Designing a minibinder for a Pyramidobacter DUF501 protein

A tryptophan sits on a helix of the target, a DUF501 domain-containing protein from Pyramidobacter, in a site where oily side chains mingle with arginines. An 83-residue minibinder lays two helices across this surface. Nothing here has been tested at the bench: structures and changes in binding are all computed.

Target sequence, possibly one domain of the protein: MDGRNFQKGLVMSVAVRCKWGMPQVLKCRPFYRGHPFPTLFWLTCPHLAYQCGRLESGGGVRALEDFLCEDEKAYRLYNFRYAWARISSLSRCERFFLRRYSPKIWNAMLKTGIGGIRRTESLTVKCLHLQAATMLALPGHPAEAWFAERFKEFCCKKAHCKKYLD

Starting binder: QEEREYFEYFEEQERFMESFMKLVDKVFELRKNGGDSDWVKKLFDQLEELMEKMMKVFENPDAPPSKELKEQMKKLYKLLEEQ

Structure prediction before any mutation:
């Protein structure tokens, strides 16, 4: 049970559940025990994780980059919303501390988006898992239709995403 | 005294950013429902410009938001109300 988990204290909440009540996306602490963790949303649905992996094997990362380049402004604004969601998840005391005493960490949280990519860099997608997790948890992702067309189904057919021991 | 001023600037920036992010969320919601209309594109252009100014404010915690920035945000709220 424990060997593959994130540190349990890193998870703040379940951000999204599927229609079967199982976690699809976890929301994680961006700052924990003195260390930054820039990824806010983690995909935990085995069905969607498998779909992301399959799409990646077929060149899906590049395809999504090409799609997003058609509206770079919208994607940059979405990544700003991501950065804000991340700093908003900190307590008021944590934000005060970082801004006052660790401005390098604070500025990194402001300047990076999904996958830790700086918003001023050329458009880069690290992996589809992070994009899908964010899309489900934070409305308005420019690629919502792109994912809908390629996933076909956002939930498994039965309530047995709990394990793939079938 | 200096610590008190820093707290006051921090509090003001926090409230201002919260208001701004509600505006951002609303604009993205309209984009989802309204598609690529010229009005939505105009909102996005103004929002992008404002976001860049907001990030510069938050990189420097020692000052409150400027009057110009506050006025720019009010203009965006007015555009949003025009639908």
């Amino acid at each position: 049970m424990d060997g593959r988990n994130f540190q349990k204290g890193l998870v703040m909440s379940v951000a999204v559940r599927c229609k079967w009540g199982m976690p699809q996306v976890l929301k994680c602490r961006p700052f924990y025990r003195g260390h930054p963790f820039p990824t806010l949303f983690w995909l935990t649905c085995p069905h969607l994780a498998y779909q992301c992996g399959r799409l990646e094997s077929g060149g899906g990362v590049r395809a999504l980059e090409d799609f997003l380049c058609e509206d770079e402004k919208a994607y940059r604004l979405y990544n700003f919303r991501y950065a804000w969601a991340r700093i908003s998840s900190l307590s008021r005391c944590e934000r005060f501390f970082l801004r006052r005493y660790s401005p390098k960490i604070w500025n990194a949280m402001l300047k990076t988006g999904i996958g830790g990519i700086r918003r001023t860099e050329s458009l880069t997608v690290k992996c589809l898992h992070l994009q899908a997790a964010t899309m489900l948890a934070l409305p308005g992702h420019p690629a919502e239709a792109w994912f809908a067309e390629r996933f076909k189904e956002f939930c498994c057919k039965k309530a047995h995403c709990k394990k793939y021991l079938d | 005294q200096e610590e008190r001023e820093y707290f006051e600037y921090f509090e003001e920036q926090e409230r201002f950013m919260e208001s701004f992010m509600k505006l951002v969320d609303k604009v993205f919601e309209l984009r989802k429902n309204g598609g690529d209309s010229d009005w939505v594109k105009k909102l996005f252009d103004q929002l992008e410009e404002l976001m860049e100014k907001m990030m510069k404010v938050f990189e420097n915690p020692d000052a409150p938001p400027s009057k110009e920035l506050k006025e720019q945000m009010k203009k965006l709220y007015k555009l949003l109300e025009e639908q």

Each round makes replacements in the incumbent, the best binder so far.

Problem: Binder Asp25 and Glu48 form salt bridges with target Arg81 and Arg76, while binder Phe58 meets target Trp106 and Leu110. What comes of Asp25 to Glu, Glu48 to Pro and Phe58 to Asp?

Solution: The trio underperforms in silico. Glu25 keeps its bridge and Asp58 finds target Arg99, but the Arg76 bridge and a backbone hydrogen bond to Trp106 disappear. Proline may strain the second helix, though the effects cannot be separated.

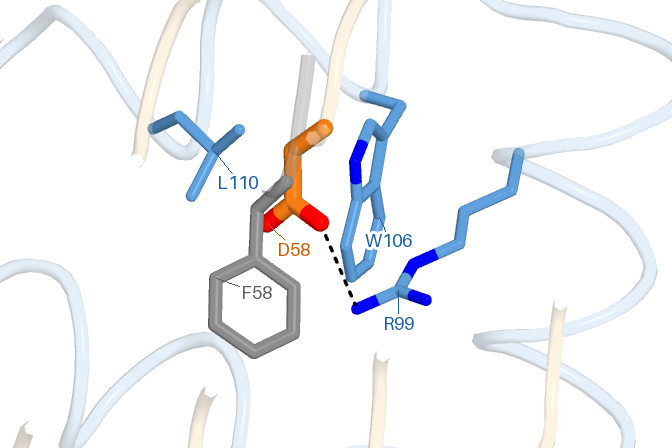
Phe58 to Asp near target Arg99, Trp106 and Leu110, with the old side chain gray, the new one orange and target residues blue. The close-ups each come from a single predicted structure, whose polar contacts are dashed; the text follows the consensus of the predictions, so the two can differ.

Problem: Binder Glu11 pairs with target Arg92, Phe28 covers target Leu77, Tyr78, Arg81 and Gly140, and Met51 touches target Leu77 and Phe80. How about Glu11 to Trp, Phe28 to Leu and Met51 to Val?

Solution: Predicted binding is weaker. Trp11 rests against Arg92 without a salt bridge, Leu28 reaches only Leu77 and Arg81, and Val51 only Phe80. No single replacement can be blamed.

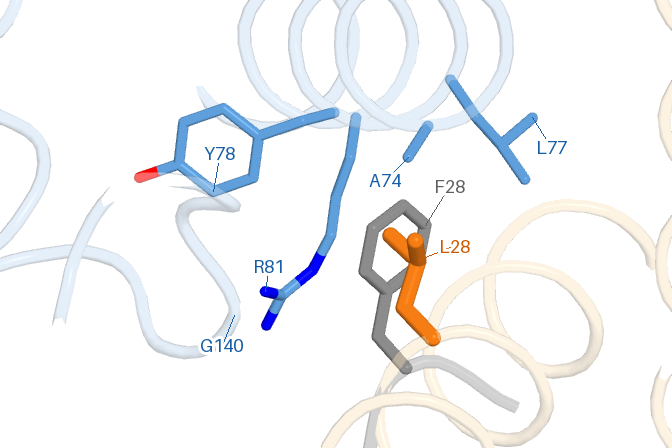
Phe28 to Leu near target Leu77, Tyr78 and Arg81.

Problem: Binder Glu48 bridges to target Arg76, Phe58 meets target Trp106 and Leu110, and Glu59 pairs with target Lys111. What follows Glu48 to Gln, Phe58 to Leu and Glu59 to Ala?

Solution: This set outperforms the start in silico and becomes the incumbent. Both salt bridges go, but Leu58 keeps the old contacts and adds the target's tryptophan, Trp84. Leucine may fit better here, although the credit belongs to the set.

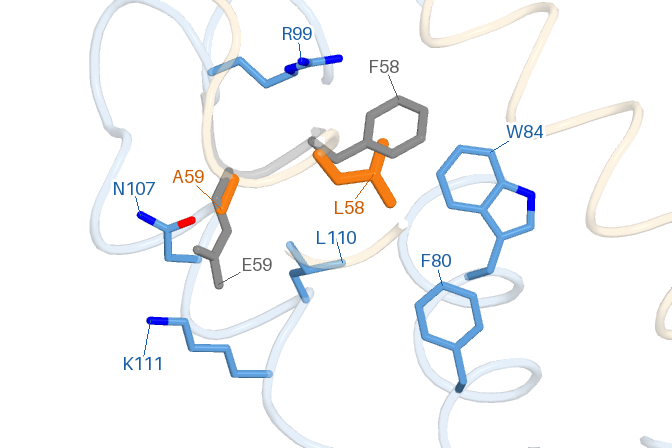
Phe58 to Leu and Glu59 to Ala near target Trp84, Leu110 and Lys111.

Problem: Binder Met17, on the first helix, lies against target Phe80 and Trp84. What does Met17 to Tyr do?

Solution: The design is predicted to bind far more weakly. Tyr17 touches only Trp84. A rigid ring with a hydroxyl probably suits this oily spot less than flexible methionine.

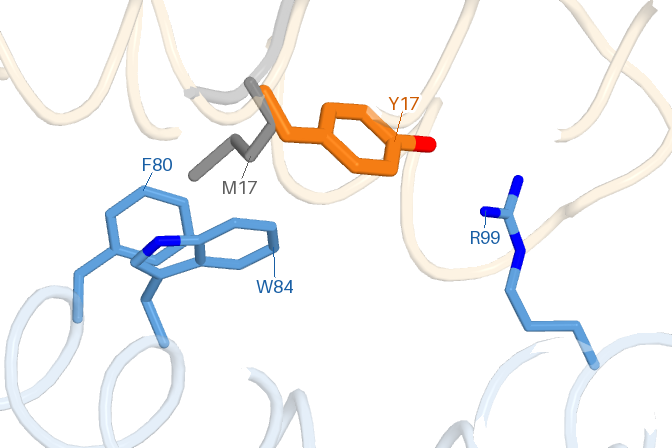
Met17 to Tyr near target Phe80 and Trp84.

Problem: Binder Val57, on the second helix, only grazes target Arg99. How does Val57 to Tyr fare?

Solution: It underperforms in silico. Tyr57 makes no lasting target contact, and neighboring Leu58 loses Trp84, suggesting that the bulk disturbs nearby packing.

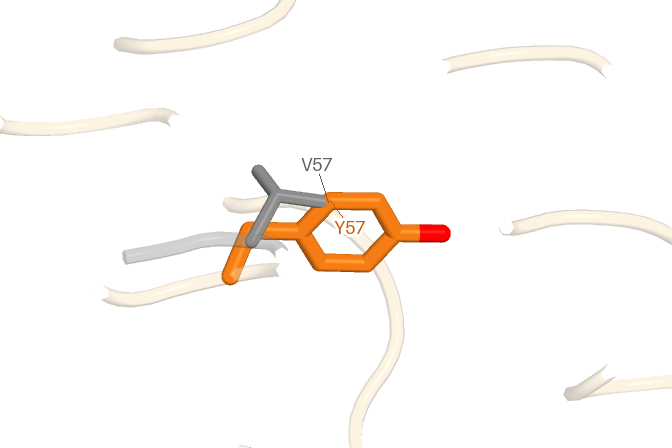
Val57 to Tyr, with no target residue close enough to draw.

Problem: Binder Met21 nestles against target Phe80, Arg81 and Trp84. What happens with Met21 to Trp?

Solution: Modelled binding weakens. Trp21 keeps only Trp84, and binder Met17 loses Phe80. Binder Phe20 and Met54 now reach Trp84, so the large ring seems to rearrange a snug cluster.

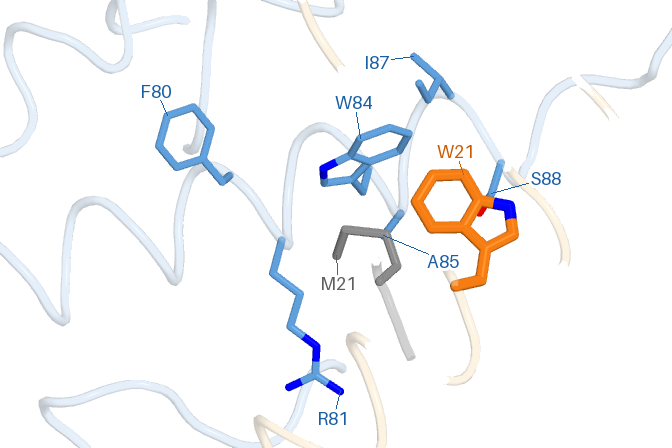
Met21 to Trp near target Phe80, Arg81 and Trp84.

Problem: Binder Arg31 forms a salt bridge with Asp71, on a target loop. What is the effect of Arg31 to Gly?

Solution: The variant underperforms in silico. The bridge vanishes, as does binder Phe44's contact with target Ala74. Glycine may also loosen the first helix.

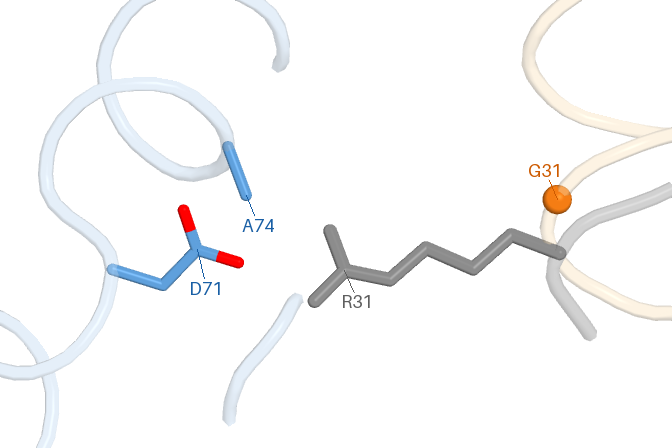
Arg31 to Gly near target Asp71 and Ala74.

Problem: Binder Gln48 leans on target Lys73. What does Gln48 to Asp bring?

Solution: Binding is predicted to tighten, making this the incumbent. Asp48 restores the salt bridge to target Arg76, and binder Leu58 gains a backbone hydrogen bond to target Arg99. A negative charge plausibly suits these basic neighbors.

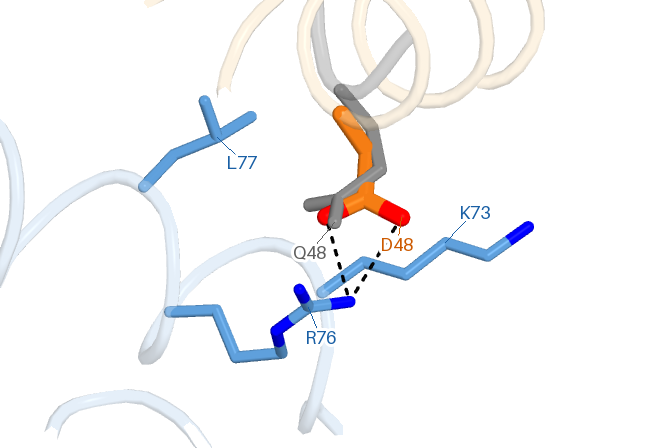
Gln48 to Asp near target Lys73 and Arg76.

Problem: Binder Phe20 sits against target Phe80. How does Phe20 to Met compare?

Solution: In silico, it underperforms. Met20 merely brushes Phe80, and binder Met17 loses that ring too. The broad aromatic face probably holds this patch together better.

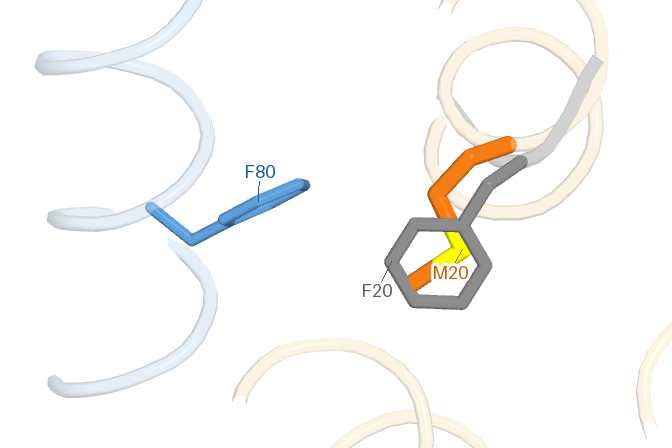
Phe20 to Met beside target Phe80.

Problem: Binder Phe28 spans target Leu77, Tyr78, Arg81 and Gly140. What about Phe28 to Ile?

Solution: The design is predicted to bind more tightly and takes over as incumbent. Ile28 touches just Leu77 and Arg81, and binder Asp25 loses its bridge to Arg81. The contacts do not explain the gain, but it cautions against blaming the smaller footprint of Leu28 earlier.

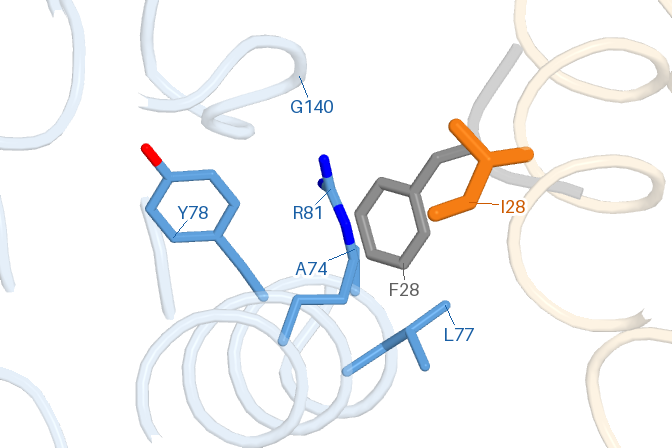
Phe28 to Ile near target Leu77, Tyr78 and Arg81.

Problem: Binder Met55 stretches among target Phe80, Leu110 and Arg119. Where does Met55 to Ile lead?

Solution: It leads to weaker predicted binding. Ile55 misses Arg119, and binder Glu52 loses target Thr120. The shorter, branched side chain apparently cannot reach this loop.

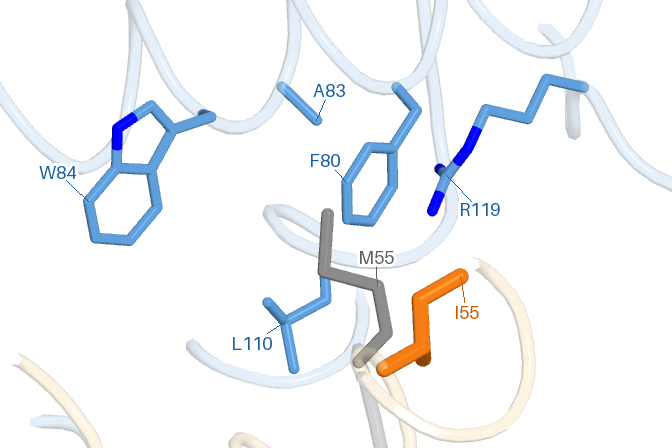
Met55 to Ile near target Phe80, Leu110 and Arg119.

Problem: Binder Met17 still contacts target Phe80 and Trp84. How does Met17 to Tyr fare in the current incumbent?

Solution: It underperforms by a wide margin in silico. This time Tyr17 touches both rings, so losing Phe80 cannot be the whole explanation. Poor shape or an awkwardly placed hydroxyl would fit both rounds.

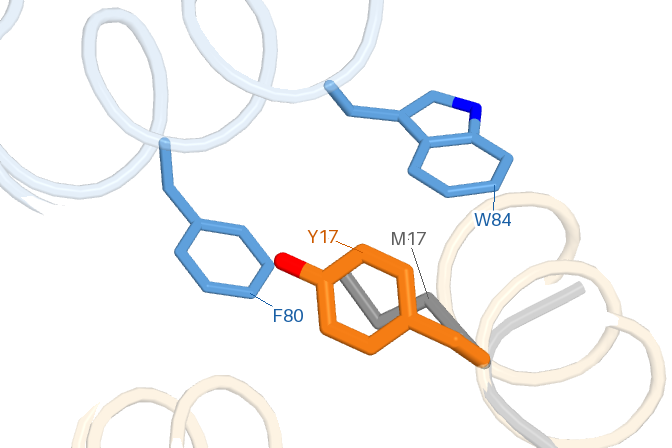
Met17 to Tyr beside target Phe80 and Trp84.

Problem: Binder Glu14 makes a salt bridge with target Arg95. What follows Glu14 to Arg?

Solution: The model expects weaker binding. Arg14 lies against target Trp84 instead, while binder Phe10 loses target Arg92 and Phe96. Repulsion from the target's arginines is a likely cause.

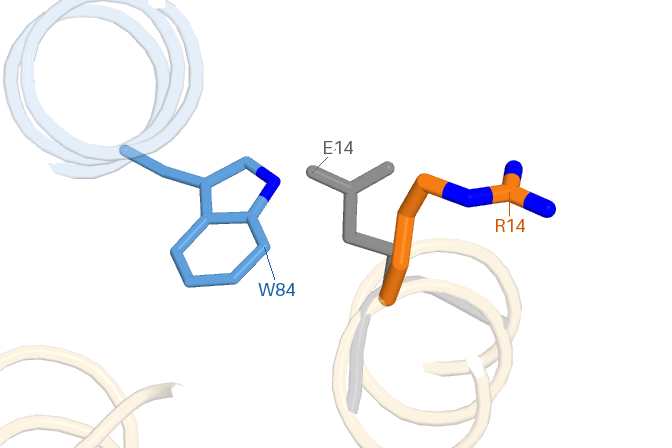
Glu14 to Arg near target Trp84, with the old binder laid onto the new pose.

Problem: Binder Val24 tucks against target Leu77 and Arg81. What does Val24 to Lys change?

Solution: This replacement underperforms in silico. Lys24 gives up Leu77 and puts a positive charge beside Arg81, while binder Ile28 loses both residues. Repulsion and spoiled packing probably combine.

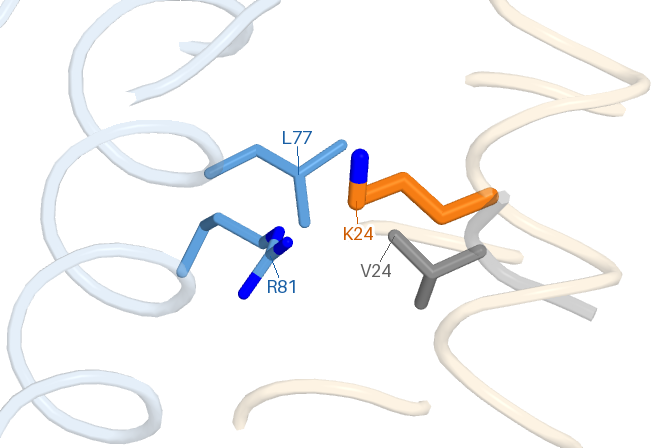
Val24 to Lys near target Leu77 and Arg81.

Problem: Binder Glu3 now has no stable partner, Tyr6 touches target Phe96 and Arg100 and hydrogen-bonds to the backbone of Arg99 and Arg100, and Met17 meets target Phe80 and Trp84. What of Glu3 to Phe, Tyr6 to Phe and Met17 to Tyr together?

Solution: Predicted binding is much weaker. Phe3 skims target Tyr101, Phe6 lacks the hydrogen bonds, and Tyr17 touches both rings. Having fared so poorly alone, Tyr17 is the likeliest cause.

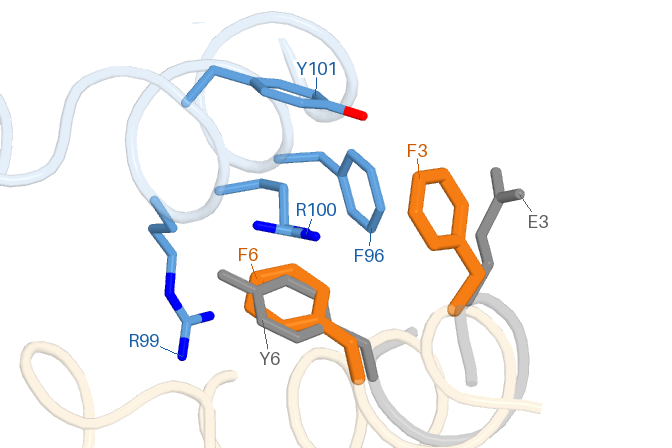
Tyr6 to Phe and Glu3 to Phe near target Phe96, Arg100 and Tyr101.

Problem: Binder Glu3, near the chain's start, holds no consistent target contact. What does Glu3 to Phe do alone?

Solution: It roughly ties the incumbent in silico and is not kept. Phe3 reaches target Phe96, but this peripheral contact seems to add little.

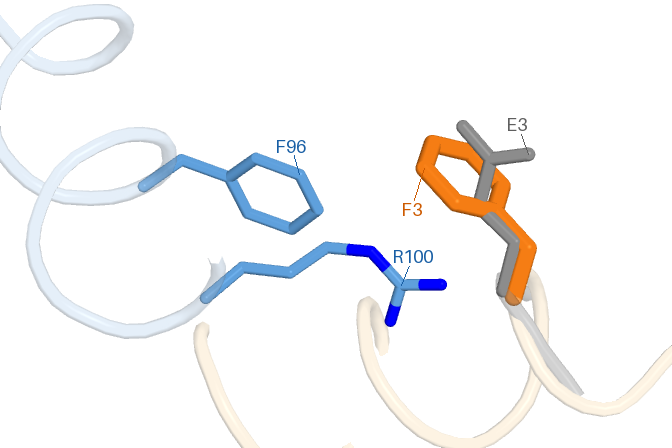
Glu3 to Phe near target Phe96 and Arg100.

Problem: Binder Tyr6 rests on target Phe96 and Arg100, with hydrogen bonds to the target backbone. And Tyr6 to Phe alone?

Solution: Predicted binding is about unchanged, so the incumbent stays. Phe6 loses the hydrogen bonds but lies against Phe96, Arg99 and Arg100, suggesting that the ring matters more than the hydroxyl.

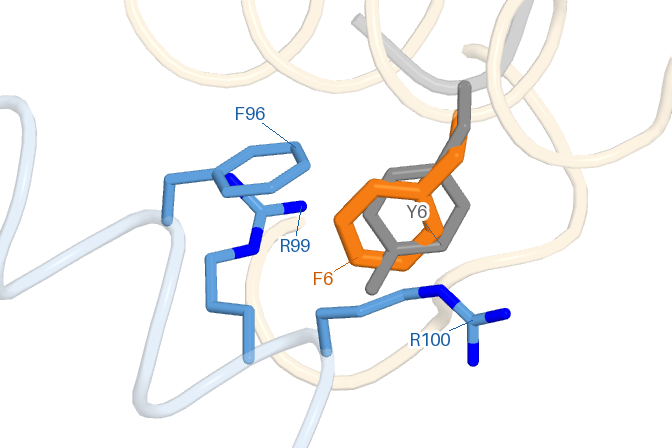
Tyr6 to Phe near target Phe96, Arg99 and Arg100.

The best design carries Phe28 to Ile, Glu48 to Asp (by way of Gln), Phe58 to Leu and Glu59 to Ala. It far outperforms the start in silico, with a confidently modelled interface.

Final binder: QEEREYFEYFEEQERFMESFMKLVDKVIELRKNGGDSDWVKKLFDQLDELMEKMMKVLANPDAPPSKELKEQMKKLYKLLEEQ

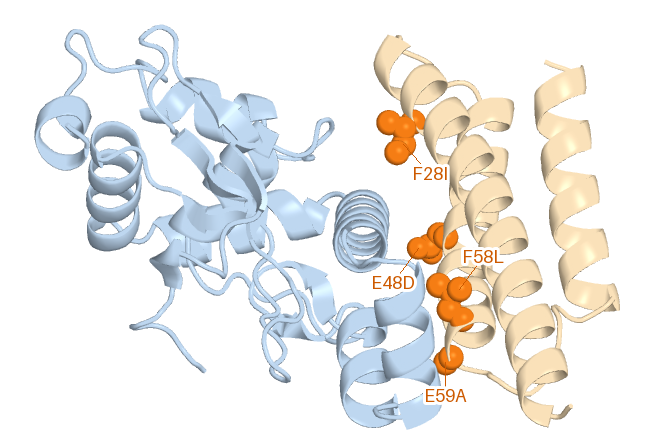
The final complex, with the target pale blue, the binder pale orange and side chains that differ from the start as orange spheres.

The predictions favor a well-fitted hydrophobic center over target Leu77, Phe80, Trp84 and Leu110. On the binder, that means flexible methionines at 17, 21 and 55, an aromatic ring at 20, and compact aliphatic side chains at 24 and 28. Met51 and Leu58 join this center, though their positions were only varied in combinations. Farther along, binder rings at 6, 7 and 10 cover target Phe96.

Around the center, the predictions favor complementary charge: binder Glu14 facing target Arg95, Asp48 facing Arg76, and Arg31 facing Asp71. They disfavor positive charges at binder positions 14 and 24, glycine at 31, the larger rings tried at 21 and 57, and above all tyrosine at 17.